# Mutating a minibinder against an Enterococcus PRD protein

A tyrosine stands out on the target's surface, between a methionine-rich loop and a patch of histidines and arginines. The target is a PRD domain-containing protein from Enterococcus, possibly just one domain of it, and a 64-residue minibinder meets it with two helices. Nothing here is measured: structures and outcomes alike are computed predictions.

Target sequence: MINETEDVGLDETESTAIAMHFISSGSNYDSIQQAMNVTKIISEIISIIQYHFQIKIDQNSKNFSRLVSHLQYFLIRQVKGIKMMDMSEEMIRIVLDQYQSSFQCAEKVIGYLNKVHNVKPPLEEEVYLTMHKERVRQVEM

Starting binder: MSRRKRRPVERIRVELNQFLISLRESAEEAFADADDPDEVEAEIEALLADDAELDEDFLEELAQ

The two are predicted to dock like this:
């Protein structure tokens, strides 16, 4: 029970499953060290999600695989400075009103990235993360 | 009726379609340096298919 309560936050089983996902998806990182860093960050984000919703995500599930894939592309965009299209205030408001708990979870993820990695994703990224986290919440809860 | 639930659905659908196109462009830019462009294209298609499903689920909820 290496757990959401431990300071390091890495579950060896989760880290292995995330690394295997990178290998099976054919991701094309510049180096193995960069891939390992992304895997660690994704593992921490998954821990935040599991703690926020009080769930344990099945690492063999489609839900886990989809979440890891989208977190992977989200992080690559931040690292390379790739920007997505702006979202209208109306769209932002509708998503955040509809998915308030998942938005709170996304804010915790953004806070972690900002504090630990000096990464400041724009609001549009936070909104899209909210939609993905709500899918996790609905399936796992 | 709640204004959140019905009025903007078609406007949001249009915006999500545009966002999905932007996501494809972003993914292509992210992997522009890839050694194997065919493998990257398949991965991008899988990403977009998953996001399109997510968007449709959101739109269906909003319409209710």

Each mutant of the binder is built on and compared with the parent sequence, the best design so far. Only a predicted improvement replaces the parent.

## 1. D50S

Binder D50, in helix 2, forms a salt bridge with target R66. Here D50S sharply lowers predicted binding. The mutant cannot be placed reliably on the target. Serine is short and uncharged, so losing the charge pair is the likely cause.

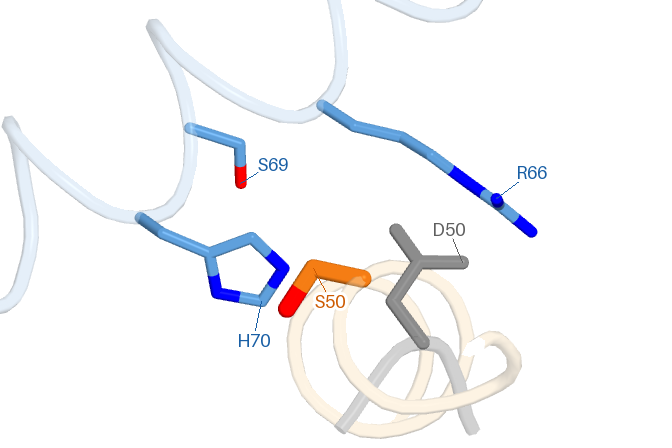
D50S laid onto the parent's pose, with the old side chain gray, the new one orange and target R66, S69 and H70 blue. Dashes in these pictures mark polar contacts in a single prediction; only those that persist from model to model count as bonds in the text.

## 2. F19W+S26A+L47Y

In helix 1, binder F19 rests against target M84, M85, M87 and Y128, while binder S26 grazes target R77, I82 and M84. In helix 2, binder L47 meets target H70 and Y73. Between this mutant and the parent sequence, the predicted advantage goes to the parent. No dependable pose emerges, and this result cannot assign the loss to any one mutation.

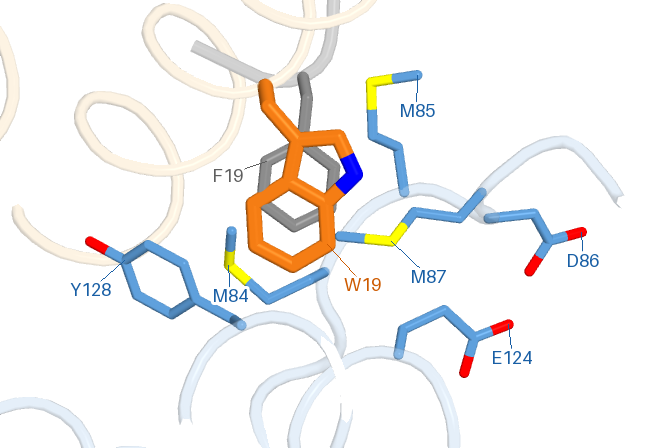
F19W beside target M84, M85, M87 and Y128.

## 3. E15L

Binder E15, in helix 1, hydrogen-bonds to the backbone and side chain of target S88 and touches target M91. With E15L, the binder is expected to bind less avidly than the parent. Its placement is uncertain, but leucine's side chain cannot accept hydrogen bonds, which probably outweighs any hydrophobic gain near the methionine.

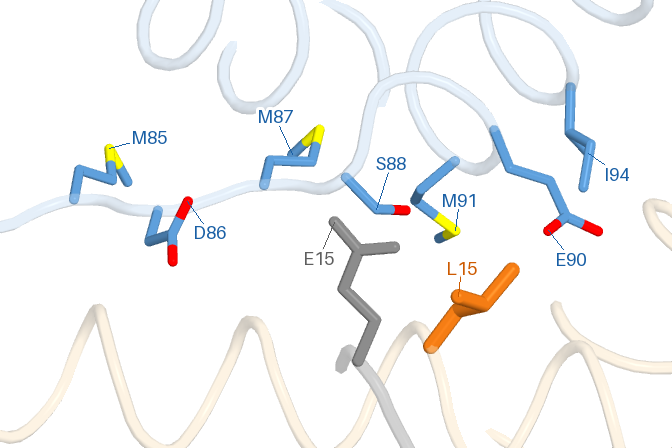
E15L near target M87, S88 and M91.

## 4. L54Q

Binder L54, in helix 2, lies against target M131, H132 and R135. The prediction for L54Q is essentially no change in binding, so leucine stays. Glutamine reaches the same residues, suggesting that this partly polar patch accepts either chemistry at a similar size.

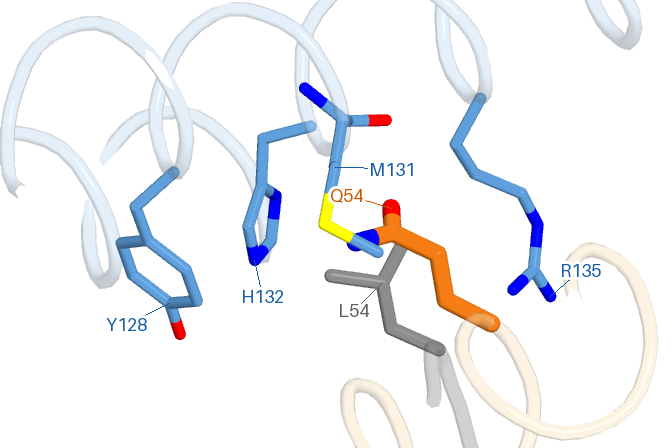
L54Q among target Y128, M131, H132 and R135.

## 5. S26Q

Binder S26, in helix 1, makes only glancing contact with target R77, I82 and M84. S26Q is predicted to leave the binder holding far less tightly. There is no trustworthy pose to inspect, but the longer side chain may lack room beside the target's loop. Light contact need not mean free space.

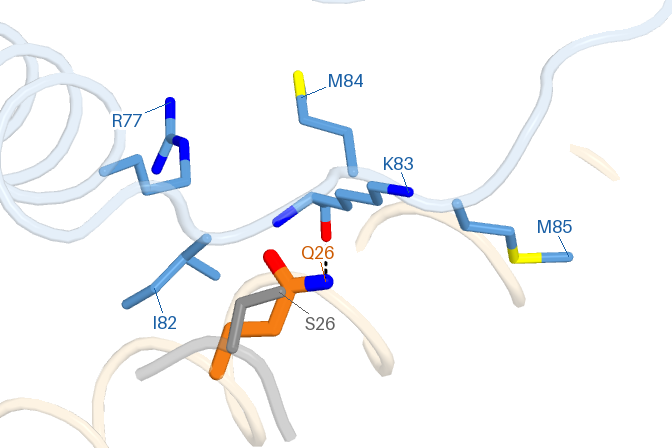
S26Q near target R77, I82 and M84.

## 6. A34H

Binder A34 sits in the loop between the helices, with no lasting target contact. Under A34H, computed binding is about the same, and the mutation is not kept. The histidine reaches target S25, and binder D50 gains a hydrogen bond to target H70. These additions apparently contribute little.

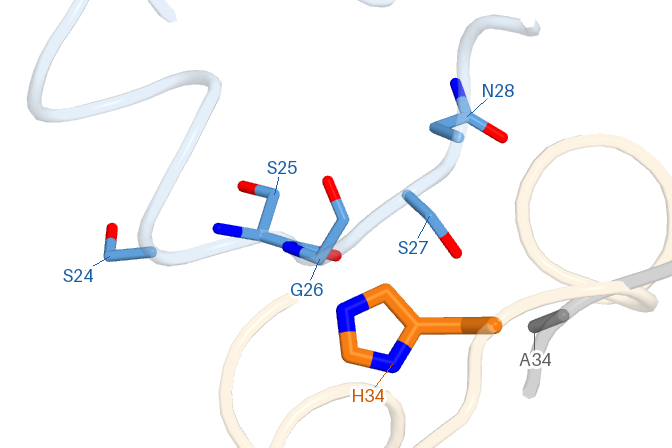
A34H beside the target stretch from S24 to N28.

## 7. E43G+L47Y+D51S

All three positions lie in helix 2. Binder E43 brushes target S25 and Y73, binder L47 meets target H70 and Y73, and binder D51 hydrogen-bonds to target Y128 and H132. Here the combination lowers predicted binding.

The new tyrosine hydrogen-bonds to target R77, but the serine only skims target Y128. The binder shifts, gaining a salt bridge from its D55 to target R135 while losing the one from its D50 to target R66. Glycine may also weaken the helix, though the three effects cannot be separated.

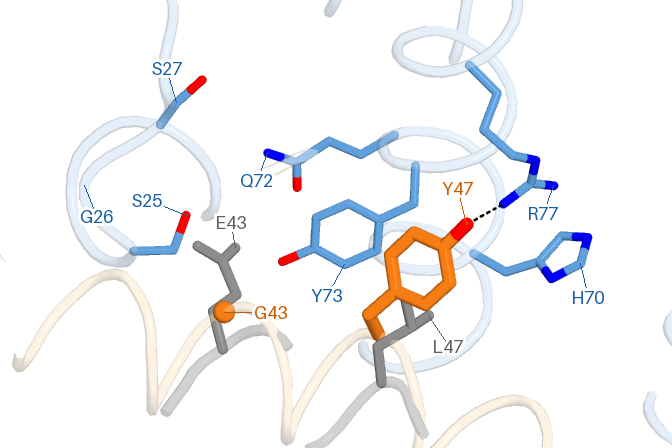
E43G+L47Y with target S25, H70, Y73 and R77.

## 8. L16F

Binder L16, in helix 1, leans on target M91. Comparing L16F with the parent sequence gives the parent a large predicted advantage. The mutant's position on the target is unresolved. Both side chains are hydrophobic, so the ring's size or shape is the likelier problem.

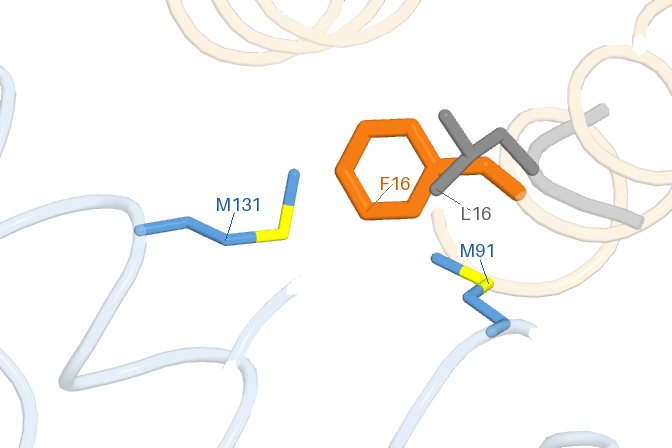
L16F beside target M91 and M131.

## 9. A27S

Binder A27, in helix 1, has no consistent partner on the target. With A27S, the binder is expected to bind more avidly, and this mutant becomes the parent sequence. The serine now touches target Y73. A slightly larger side chain plausibly closes a small gap beside the ring.

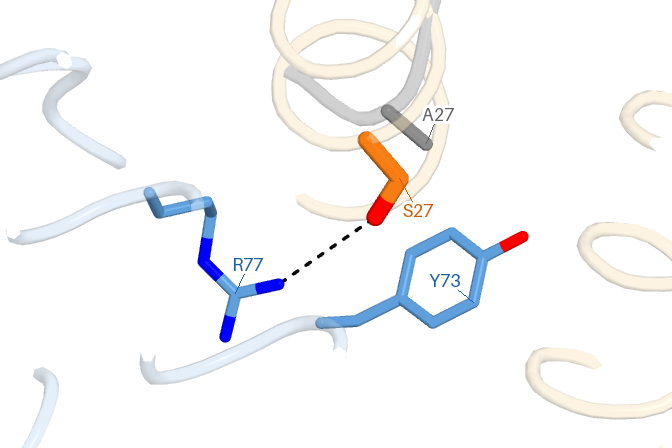
A27S near target Y73 and R77.

## 10. F19W

In the current parent, binder F19 sits among target M84, M85, M87, E124 and Y128. The prediction for F19W is enhanced binding, and it is carried forward with A27S.

Tryptophan keeps the same partners, and binder S22 gains contact with target M84. Flexible methionines mould well around aromatic rings, so the broader ring probably fills this space better. The loss in mutant 2 may therefore have come from S26A or L47Y, although that mutant also lacked A27S.

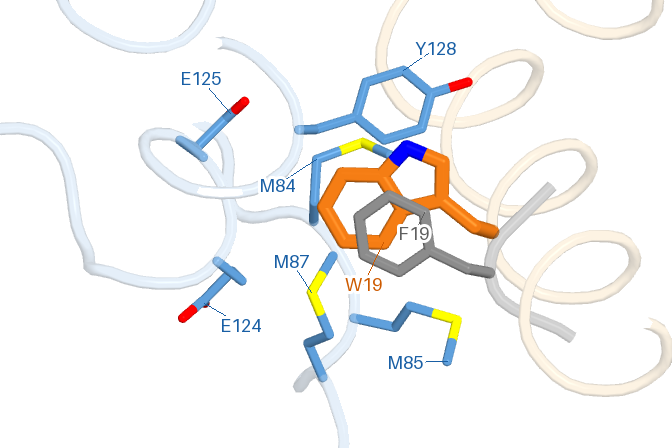
F19W among target M84, M85, M87, E124 and Y128.

## 11. P8K

Binder P8, early in helix 1, lightly brushes target E90 and I94. P8K is predicted to leave the binder much less tightly bound. Lysine settles against target I94 without forming a salt bridge to target E90. Further along, binder W19 gains a hydrogen bond to the backbone of target M85, while binder Q18 and S22 lose contacts with that loop. The long side chain may disturb how the helix sits.

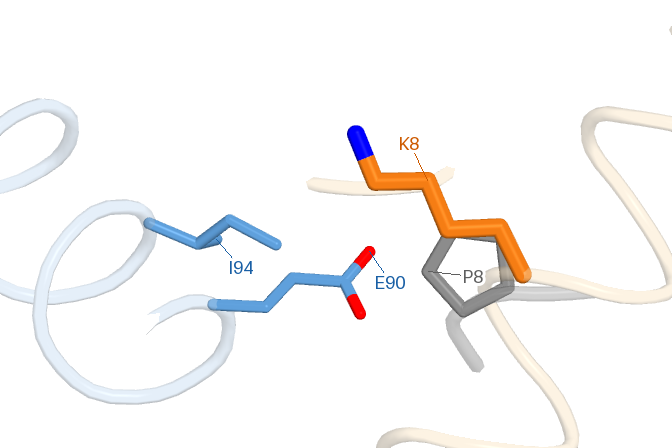
P8K beside target E90 and I94.

## 12. L16E+S27Q+L47F

In helix 1, binder L16 touches target M91 and binder S27 touches target Y73. In helix 2, binder L47 meets target H70 and Y73. Under these mutations, modelled binding is far worse, and no reliable complex emerges. A charge in a hydrophobic spot could be responsible, as could crowding around target Y73, but neither is tested alone here.

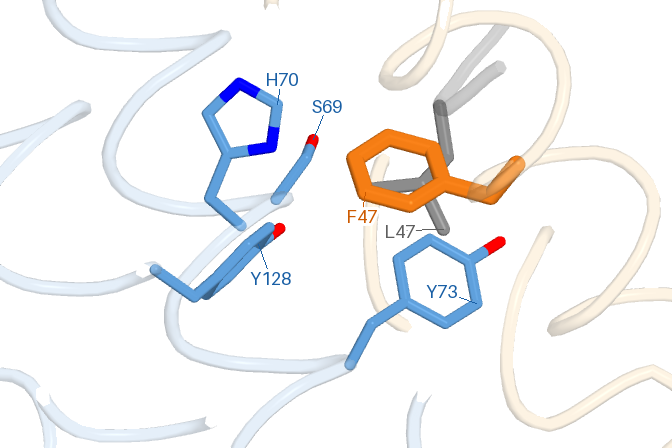
L47F with target S69, H70, Y73 and Y128.

## 13. D51W

Binder D51, in helix 2, rests on target Y128 and hydrogen-bonds to target H132. Here D51W lowers predicted binding. Tryptophan spreads across target H70, Y128, M131 and H132 and hydrogen-bonds to the tyrosine. However, the bond to target H132 disappears, and binder S22 parts from target M84. A well-placed carboxylate seems to suit this site better than a broad ring.

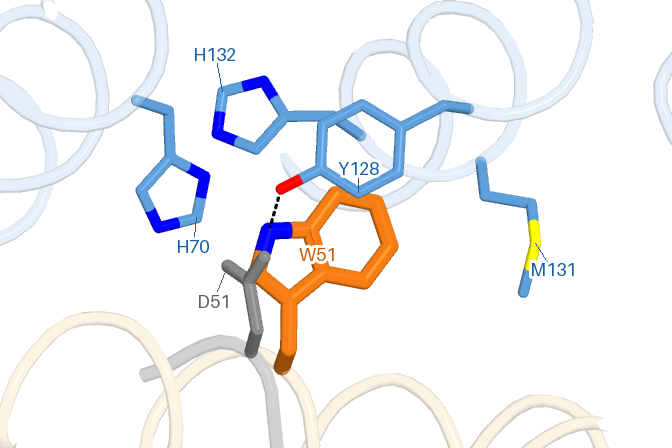
D51W among target H70, Y128, M131 and H132.

## 14. L16F

L16F returns in a parent carrying A27S+F19W, where binder L16 still contacts target M91. The predicted advantage goes to the parent sequence by a wide margin.

This time a pose is available, with the ring reaching target M91, Y128 and M131. New contacts appear elsewhere, but binder D51 loses its hydrogen bond to target H132, and binder L54 loses contact with that histidine. Extra bulk on helix 1 may unseat part of helix 2.

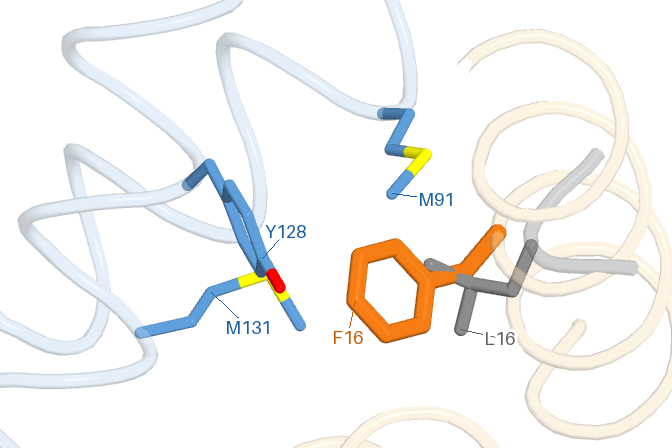
L16F with target M91, Y128 and M131.

## 15. R11V

Binder R11, in helix 1, forms a salt bridge with target E90. With R11V, the binder is expected to bind far less avidly, and its placement becomes uncertain. Valine removes the charge pair and is also a poorer helix former, either of which could contribute.

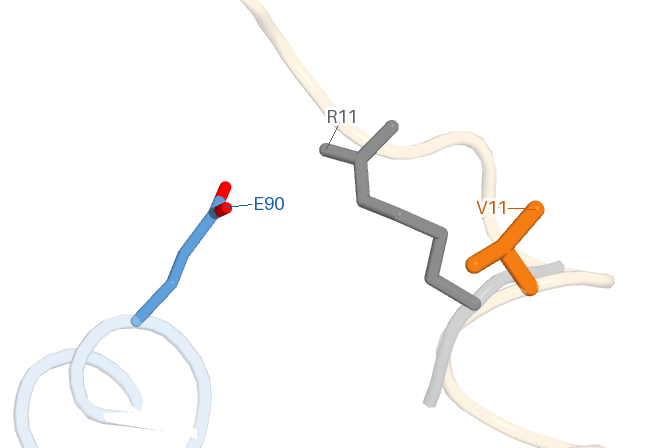
R11V beside target E90.

## 16. D36G

Binder D36 lies in the connecting loop and makes no persistent target contact. The prediction for D36G is greatly reduced binding, with no dependable pose. The contacts do not explain this. One possibility is that glycine loosens the turn that positions the helices.

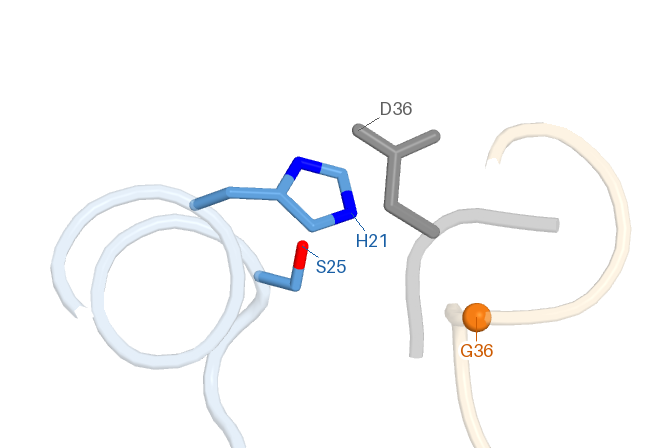
D36G laid onto the parent's pose, with target H21 and S25.

## 17. P8A+V14A+A34S

Binder P8 grazes target E90 and I94, while binder V14 in helix 1 and binder A34 in the loop have no regular target partners. Together, the mutations are predicted to tighten binding, and all three enter the parent sequence.

Of the new residues, only A8 even brushes the target, at its E90. The gains lie elsewhere: binder I12, D55 and F58 pick up target E90, Y128 and M91, respectively. Alanine favors helices more than proline or valine does, so a steadier helix 1 is plausible, but no single mutation can take the credit.

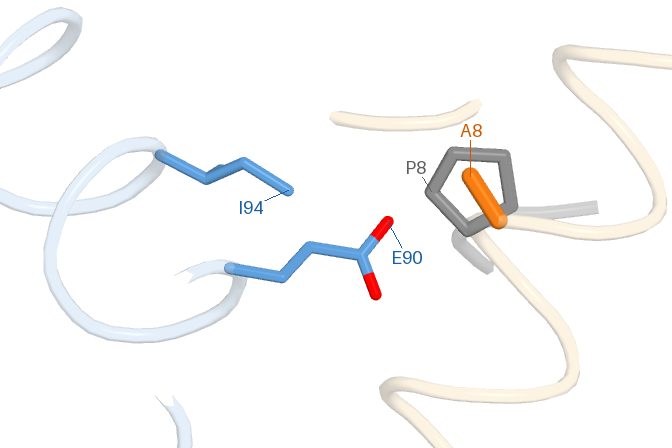
P8A near target E90 and I94.

## 18. S27W

Binder S27, in helix 1, sits against target Y73. Under S27W, predicted binding is worse, so serine stays. Tryptophan still meets that tyrosine, but binder I44 loses contact with it, and binder D50 loses a backbone hydrogen bond to target R135. The gap that accommodates serine is probably too small for a large ring.

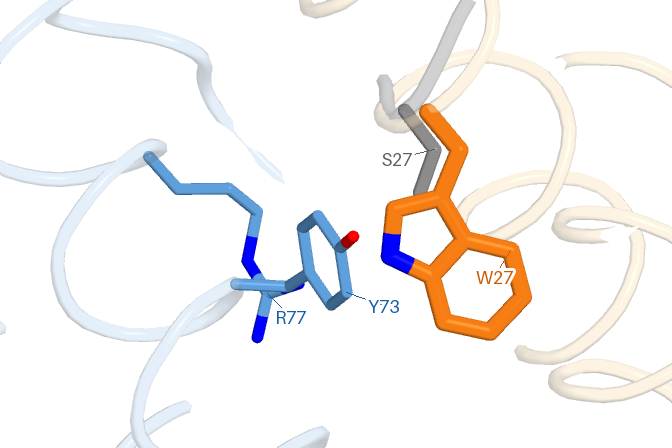
S27W beside target Y73 and R77.

## What this target wants from a binder

The best design carries P8A+V14A+F19W+A27S+A34S and is predicted to bind far better than the starting binder, with an interface modelled confidently.

Final binder: MSRRKRRAVERIRAELNQWLISLRESSEEAFADSDDPDEVEAEIEALLADDAELDEDFLEELAQ

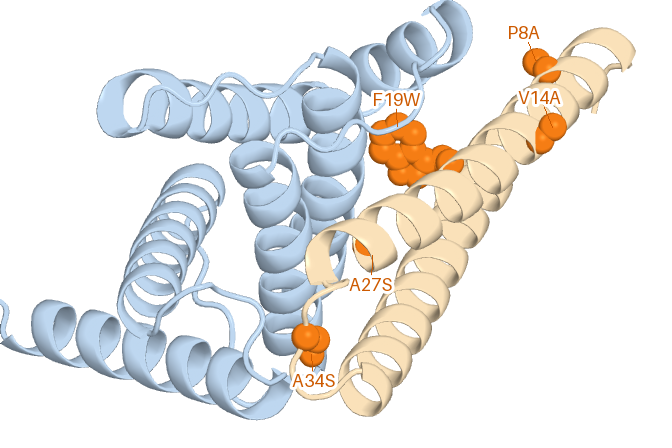
The whole final complex, with the target pale blue, the binder pale orange and the side chains that differ from the start as orange spheres.

The predictions favor a hydrophobic center with carefully sized side chains. Binder position 19 prefers tryptophan against the target's methionine loop and Y128, while position 16 prefers leucine against target M91. Serine at binder position 27 suits target Y73 better than alanine or tryptophan does. Binder I12, F31, F58 and L62 extend the hydrophobic face, though none is varied here.

Around that center, the predictions favor keeping the polar pairs: binder R11 with target E90, binder E15 with target S88, binder D50 with target R66, and binder D51 with target H132. Binder position 54 tolerates glutamine, position 34 tolerates histidine, and P8A+V14A+A34S helps as a set.

The changes to avoid in the binder, on these predictions, are added bulk at 16, 26 or 51, a large ring at 27, lysine at 8 and glycine at 36. Aromatic residues at 47 appear only in combinations predicted to bind worse, so leucine is the cautious choice there.